Side-chain edits in a minibinder against pseudoazurin

A histidine, flanked in sequence by a proline and a phenylalanine, marks the site on pseudoazurin from Hyphomicrobiales that this binder faced. The site is built mostly of loops and mixes methionines and prolines with several lysines. The binder was a helical protein of 91 residues, and each round applied one or two edits to the best design so far. All structures were computed, so every effect on binding is a prediction rather than a measurement.

Target sequence: MGGSRAFAQDTSTGQASGAAAQTHEVQMLNKGSEGRPMQFEPAYLKIAPGDSVKFVATDKGHNSEAIPAMVPEGAETWKGKINEEITVTFDAEGIYGYKCAPHFGMGMVGLVQVGESPANLDAAETVKLPGKAKTRMAELIGQVGGAE

Starting binder sequence: DDKDYFYLYYLIHKIVRLFLKGKRPKLSKLIRMAKRLYIKYVGEDDEDEEYNEKIIRDQLRGFLHEIADDNFDEKEFEEFFKLWMAVKVDQ

Computed backbone of the complex, before any changes:
């Protein structure tokens, strides 16, 4: 058992895949590059199953946590503490909506697309969201088909 | 409006800092201002008070956690949340 990225030390056990799993970074910001307040960047991210996302505490006062109604059925959710740089590994295909809890109504949301077939897209579009999160998440969902 | 959004953020931050320092005079006035800005900028569902409360509770917990950091205390948050909810904006 092994792969080109034998980081686990071989030990041992891991599963080989055709491509190495990647860890992507998403910054948590008081002000995004476009001047918009309280943003994840990138706010929309398409990754392969098995990839991870690290949420980087670039600015203080933010966390990352899943919106439970906006993840694929049966997928695990996550909830980072404020200022915590958590890393989340995504296995199940679909879309995963997430938020910064203190800034949720202010529009601090993001979307991770895992794989090509977002089976839970229609369900995600029906989720009730507060304030600016509704408009912002609709923008991100609109990118799902265009990421190819 | 982005200016109202940044002002709301900093106003809540100030409220939480004053609360945690035990400096409570006129905190009700600041909370009322913040609530009015929240309704104006973020909005609420007039027909679902339970939903509105859940959303603001989660947000305020995050603010208190940010500022208290390792000193975050759930009983103290519940005290703060009771104070926040007691302030009426229609007055």
């Amino acid at each position: 058992m092994g792969g080109s990225r034998a980081f686990a030390q071989d030990t041992s056990t891991g599963q080989a895949s055709g491509a190495a799993a990647q860890t992507h970074e998403v910054q948590m910001l008081n002000k995004g590059s476009e001047g918009r307040p309280m943003q994840f960047e990138p706010a929309y991210l398409k990754i392969a199953p098995g990839d991870s996302v690290k949420f980087v505490a670039t600015d203080k006062g933010h966390n990352s946590e899943a919106i439970p109604a906006m993840v694929p059925e049966g997928a695990e959710t996550w909830k980072g503490k404020i200022n915590e740089e958590i890393t989340v590994t995504f296995d199940a295909e679909g879309i995963y909506g997430y938020k910064c809890a203190p800034h949720f109504g202010m529009g601090m949301v993001g979307l991770v697309q895992v794989g090509e077939s977002p089976a839970n897209l229609d369900a995600a579009e029906t989720v009730k969201l507060p304030g600016k999160a509704k408009t912002r998440m609709a923008e991100l969902i609109g990118q799902v088909g265009g990421a190819e | 409006d982005d200016k109202d959004y940044f002002y709301l953020y900093y106003l809540i931050h100030k409220i939480v800092r004053l609360f945690l320092k035990g400096k409570r005079p006129k905190l009700s006035k600041l909370i009322r201002m913040a609530k009015r800005l929240y309704i104006k900028y973020v909005g609420e569902d007039d027909e679902d008070e339970e939903y509105n409360e859940k959303i603001i509770r989660d947000q305020l917990r995050g603010f208190l956690h940010e500022i208290a950091d390792d000193n975050f205390d759930e009983k103290e948050f519940e005290e703060f949340f009771k104070l926040w909810m007691a302030v009426k904006v229609d007055q």

At the start, the binder's first helix lay against target P37, M38, H103 and M106, and its second helix met target G105 and K132. In the following loop, binder D45 and D48 formed salt bridges with target K128. The third helix ran from target P130 and F104, past P102, to G61 and I82.

Round 1 changed F to V at position 6, in the first helix, and predicted binding stayed about the same. Both side chains rested on target P37, which suggests that a small nonpolar group could cover the proline about as well as a ring. F6 was retained.

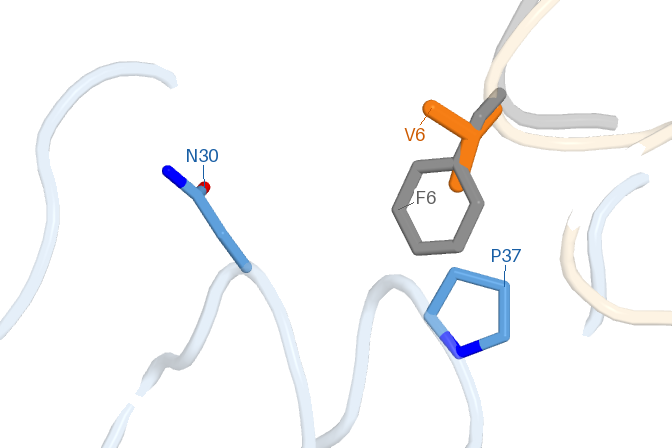
F to V at position 6, with the old side chain in gray, the new one in orange, and target N30 and P37 in blue. Here and below, any dashes link polar atoms that lie close in one sampled model; the text follows the consensus of the predictions, so the two can differ.

Round 2 changed V to E at position 42, in the second helix, and the predicted effect was neutral. The valine had touched target G105, whereas the glutamate found no lasting partner. The binder shifted, losing contacts that included Y5 with target M106 and Y9 with target H103. The contacts do not explain why those losses cost nothing overall. The edit was not kept.

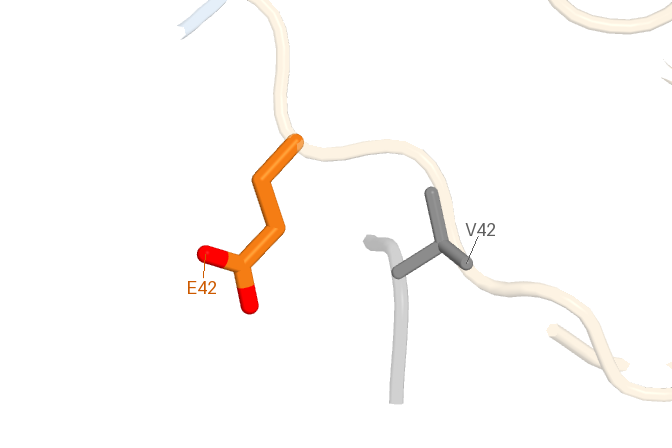
V to E at position 42, with the old binder laid onto the new pose.

Round 3 changed Q to M at position 59, in the third helix, and the design was predicted to bind much more tightly. The glutamine had lain against target P102 and hydrogen-bonded to the backbone of G105. The methionine packed against target M106 instead, and binder F63 also moved from P102 to M106. Binder D58 gained contact with target A101, and binder D69 with target K60. A flexible, nonpolar side chain probably suited this greasy patch well enough to outweigh the lost hydrogen bond. This became the best design so far.

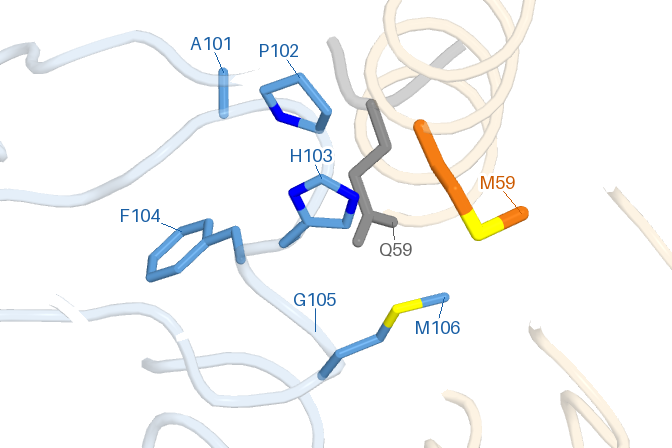
Q to M at position 59, beside target residues A101 through M106.

Round 4 paired D to I at position 58 with E to Y at position 66, and by the model the binder was far less likely to bind. These third-helix acids had touched target A101 and K60, respectively, and without them the binder could not be placed reliably. Removing negative charge beside a lysine-rich site may have hurt, but neither edit was tested alone. Both were dropped.

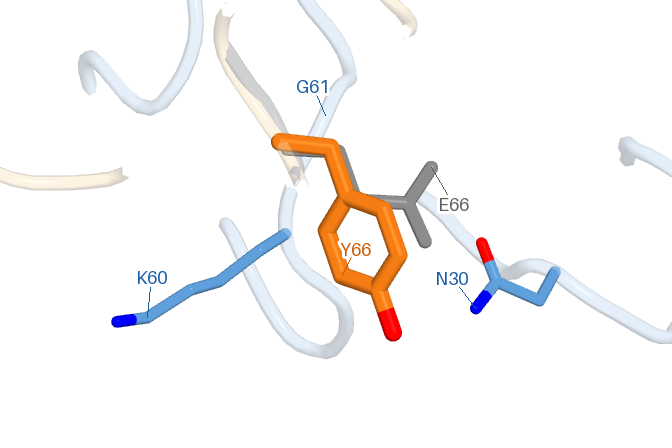
E to Y at position 66, laid onto the earlier pose near target N30, K60 and G61.

Round 5 changed D to G at position 69, with no appreciable predicted effect. The aspartate, in the loop after the third helix, had formed a salt bridge with target K60, and the glycine made no persistent contact. That ion pair apparently contributed little, as is common where water competes for the charges. D69 stayed.

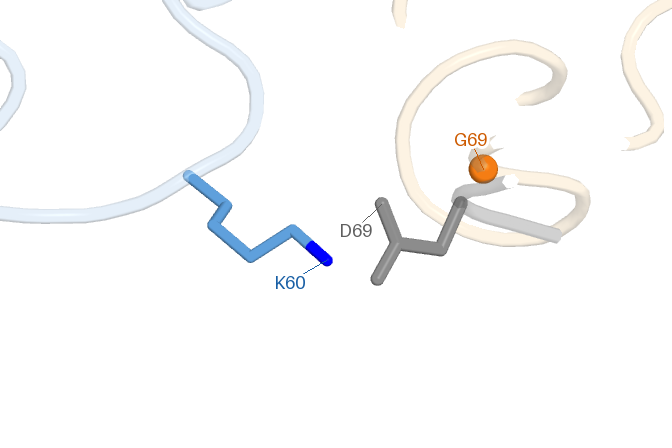
D to G at position 69, beside target K60.

Round 6 changed V to S at position 42, and the predicted effect was negative. Packing against target G105 gave way to a hydrogen bond between the serine's backbone and that of target G131. Elsewhere, binder M59 lost target M106, while binder D58 and D69 stopped packing against target A101 and K60. Since glutamate had been tolerated here, the cost may have come from these wider changes more than from polarity itself. The valine remained.

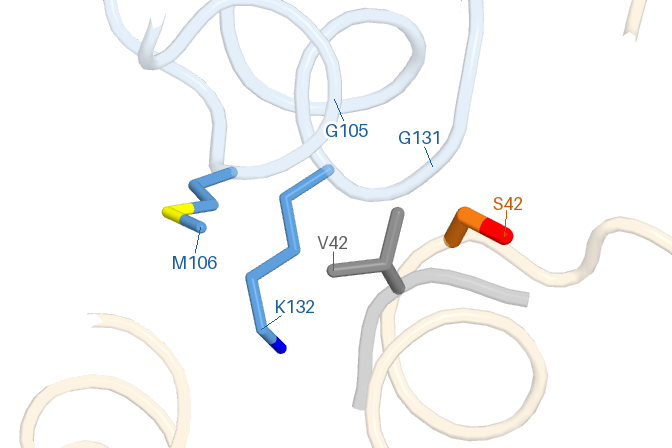
V to S at position 42, with target G105, M106, G131 and K132.

Round 7 changed D to P at position 48, and the model made binding much less likely. The aspartate, in the loop before the third helix, had paired with target K128, and the variant had no dependable placement on the target. Proline both removes the charge and restricts the backbone, so either could have been responsible. The edit was discarded.

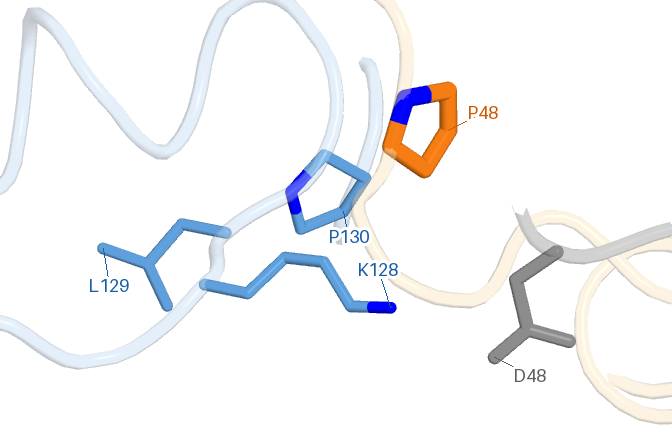
D to P at position 48, laid onto the earlier pose near target K128, L129 and P130.

Round 8 combined D to P at position 48 with Y to V at position 51, and the predicted effect was strongly negative. Binder Y51 had rested on target K128 and P130, next to the D48 salt bridge. Again no convincing complex emerged. The proline alone had already done similar damage, so this says little about the valine except that it offered no rescue. Neither edit was kept.

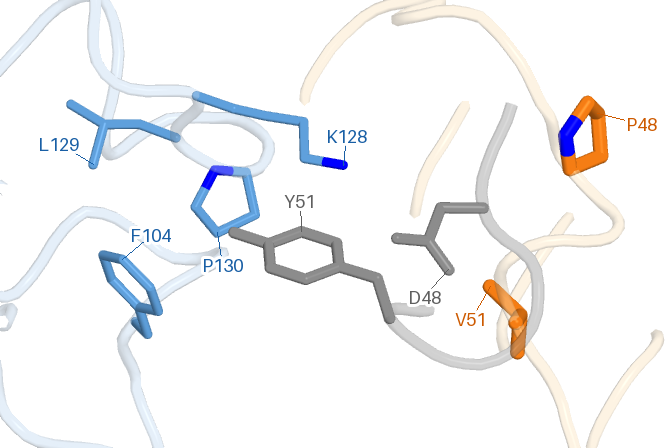
D to P at position 48 and Y to V at position 51, laid onto the earlier pose near target F104, K128 and P130.

Round 9 changed M to D at position 59, and predicted binding was much weaker. The methionine had packed against target M106, but with aspartate the binder's position became uncertain. A short, charged side chain would probably give up its water for little return on this nonpolar patch. M59 stayed.

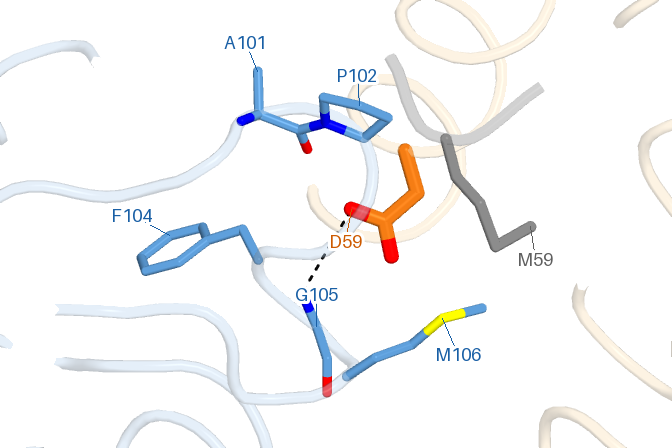
M to D at position 59, with target P102, F104, G105 and M106.

Round 10 changed G to F at position 62, and the design was far less likely to bind, by the model. The glycine, in the third helix, had only grazed target G61 and P102, and the variant found no well-defined pose. The likeliest reading is that the helix passed too close to these loops to admit a ring. The glycine was retained.

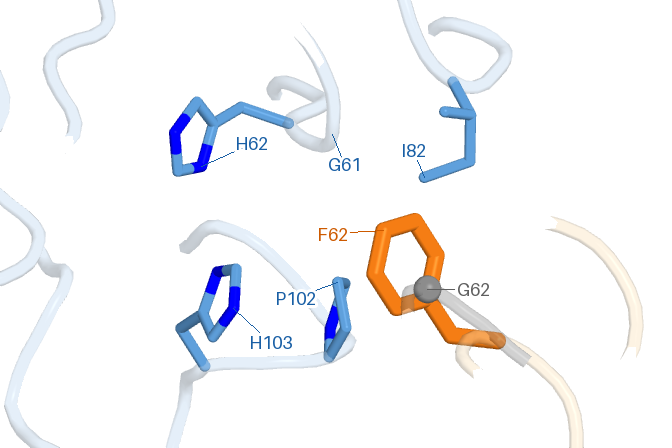
G to F at position 62, among target G61, H62, I82, P102 and H103.

Round 11 changed D to I at position 1, leaving predicted binding essentially unchanged. The terminal aspartate had formed a salt bridge with target K132, while the isoleucine merely brushed target G35. Binder V42 gained contact with target M106 as binder F63 lost it, so gains and losses may have balanced. The edit was not carried forward.

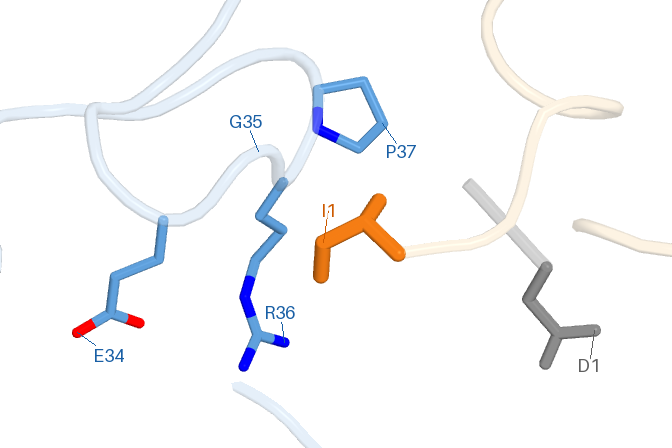
D to I at position 1, with the old binder laid onto the new pose near target E34 through P37.

Round 12 changed M to R at position 59, with a large negative predicted effect. Where methionine had nestled against target M106, arginine left the binder without a trustworthy pose. Arginine has ample length, so together with the aspartate result this suggests that the patch disfavored charge of either sign. The methionine was kept.

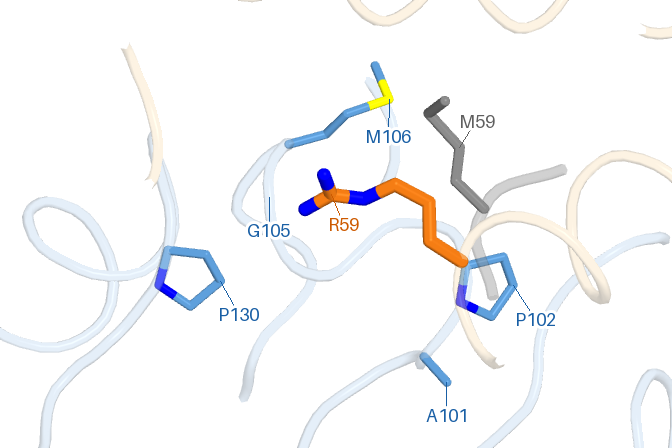
M to R at position 59, with target A101, P102, G105, M106 and P130.

Round 13 changed I to L at position 55, in the third helix, and the binder was predicted to bind more tightly. Both isomers packed against target F104 and P130, while binder Y51 lost its packing with target K128 and binder F63 with target M106. The contacts alone therefore do not explain the gain. Leucine branches farther from the backbone and generally favors helices, which may have helped. The best design so far now carried L55 and M59.

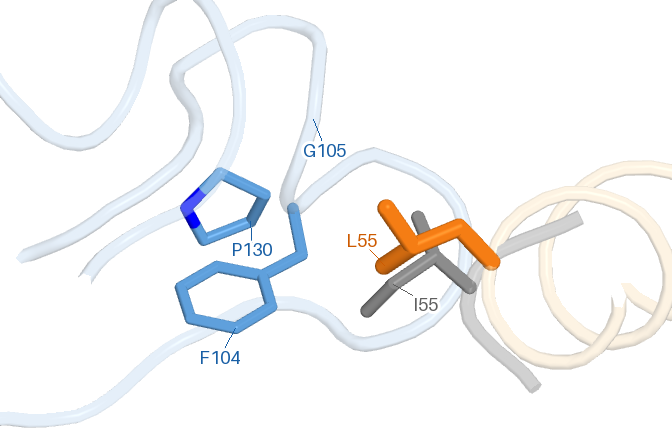
I to L at position 55, beside target F104, G105 and P130.

Round 14 changed Y to I at position 9, in the first helix, and the predicted effect was positive. The tyrosine had packed against target M38, whereas the isoleucine reached P37, M38 and M106. Binder F63 also settled against target M38, H103 and M106, although binder Y5 left M38 and binder Y51 left target P130. The smaller aliphatic side chain plausibly let the first and third helices close around the target's methionines. I9 was carried forward.

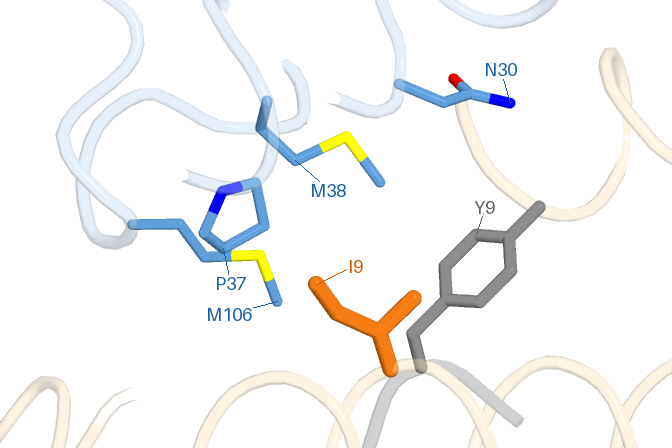
Y to I at position 9, with target N30, P37, M38 and M106.

Round 15 changed L to V at position 55, and the variant was predicted to bind far more weakly. Valine still touched target P130, as leucine had. However, binder D45, D48 and Y51 gained contacts with target K128, while binder Y5 and M59 lost target M106 and binder I9 lost target P37. The shorter side chain may have tipped the binder toward K128 at the expense of its nonpolar packing. L55 remained.

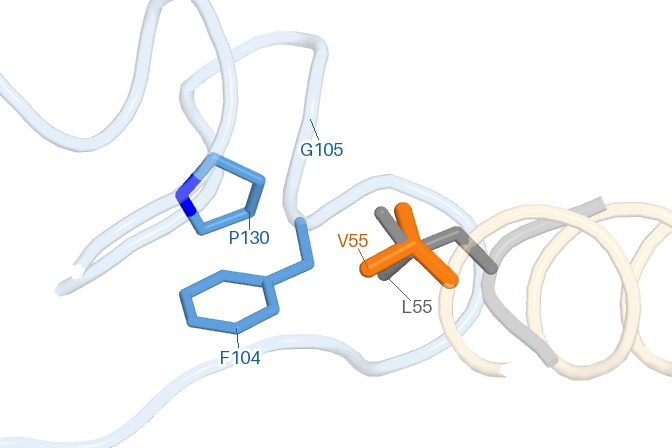
L to V at position 55, beside target F104, G105 and P130.

Round 16 combined Y to D at position 5 with F to Y at position 6, and by the model the design was more likely to bind. Binder D5 gave up the tyrosine's packing and hydrogen bond with target M106, but stayed against target P37 and K132 and added a salt bridge to that lysine. Binder Y6 kept the ring's contacts with target K31, G35 and P37 and added a hydrogen bond to the G35 backbone. Binder D2 also reached target R36. Either new polar interaction could have helped, and their shares cannot be separated. Both edits joined the best design so far.

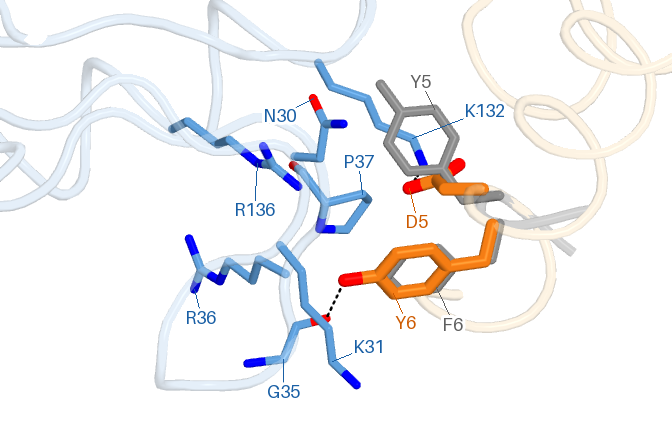
Y to D at position 5 and F to Y at position 6, with target K31, G35, R36, P37 and K132.

Round 17 changed M to V at position 59, and predicted binding weakened sharply. Valine no longer packed against target M106 and only skimmed P102. Binder L55 also lost target F104, and binder Y6 its packing with target G35. Nonpolar character alone seemed insufficient here without the reach of methionine. The edit was dropped.

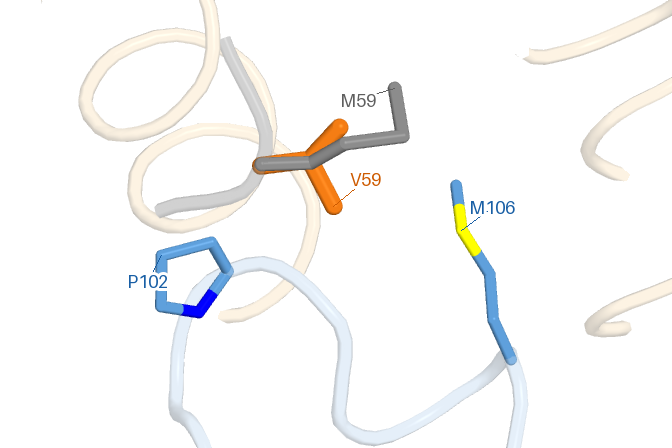
M to V at position 59, beside target P102 and M106.

Round 18 paired H to E at position 65 with D to G at position 69, and the predicted effect was negative. The glutamate lay against target I82 as the histidine had, while the glycine lost the salt bridge to target K60. The binder shifted, and its Y6 traded the hydrogen bond with target G35 for one with the backbone of target N30. The glycine had been neutral alone, which casts suspicion on the glutamate or the combination, although that test used an earlier design. Neither edit was kept.

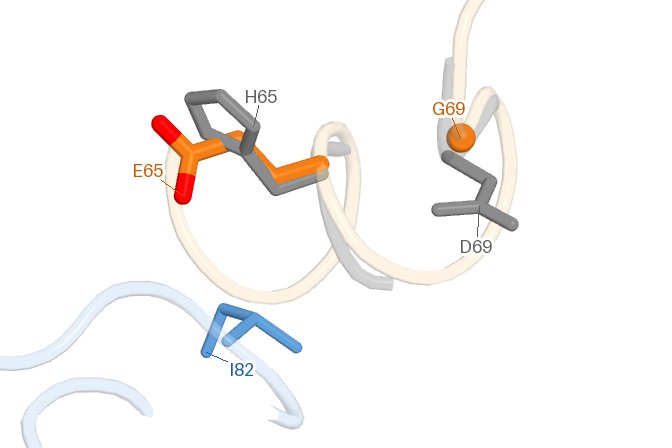
H to E at position 65 and D to G at position 69, with the old binder laid onto the new pose near target I82.

The best design overall came from round 16 and differed from the start at D5, Y6, I9, L55 and M59. It was predicted to bind far more tightly than the starting binder, and its interface was modeled with confidence.

Final binder sequence: DDKDDYYLIYLIHKIVRLFLKGKRPKLSKLIRMAKRLYIKYVGEDDEDEEYNEKLIRDMLRGFLHEIADDNFDEKEFEEFFKLWMAVKVDQ

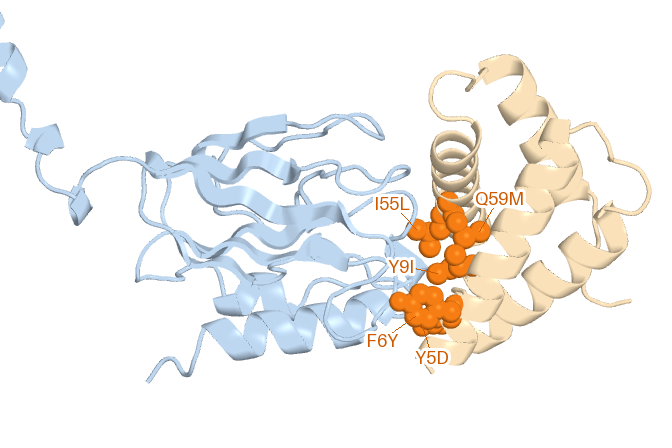
The whole final complex, with the target in pale blue, the binder in pale orange, and the side chains that differ from the start as orange spheres.

For this target, the predictions favor a closely fitted nonpolar center. That means a long, flexible, uncharged side chain at binder position 59 to reach target M106, leucine at 55 against target F104 and P130, and a compact aliphatic residue at 9 against target P37, M38 and M106, with binder F63 alongside on target H103. Around that center they favor acids facing lysines: binder D5 toward target K132, together with binder Y6 bonded to the G35 backbone, and an acidic loop near target K128. The salt bridges from binder positions 1 and 69 appeared individually dispensable. The predictions argue against charged or short side chains at binder position 59, valine at 55, a bulky ring at 62, proline at 48, serine at 42, and replacing the acids at 58 and 66 together with isoleucine and tyrosine.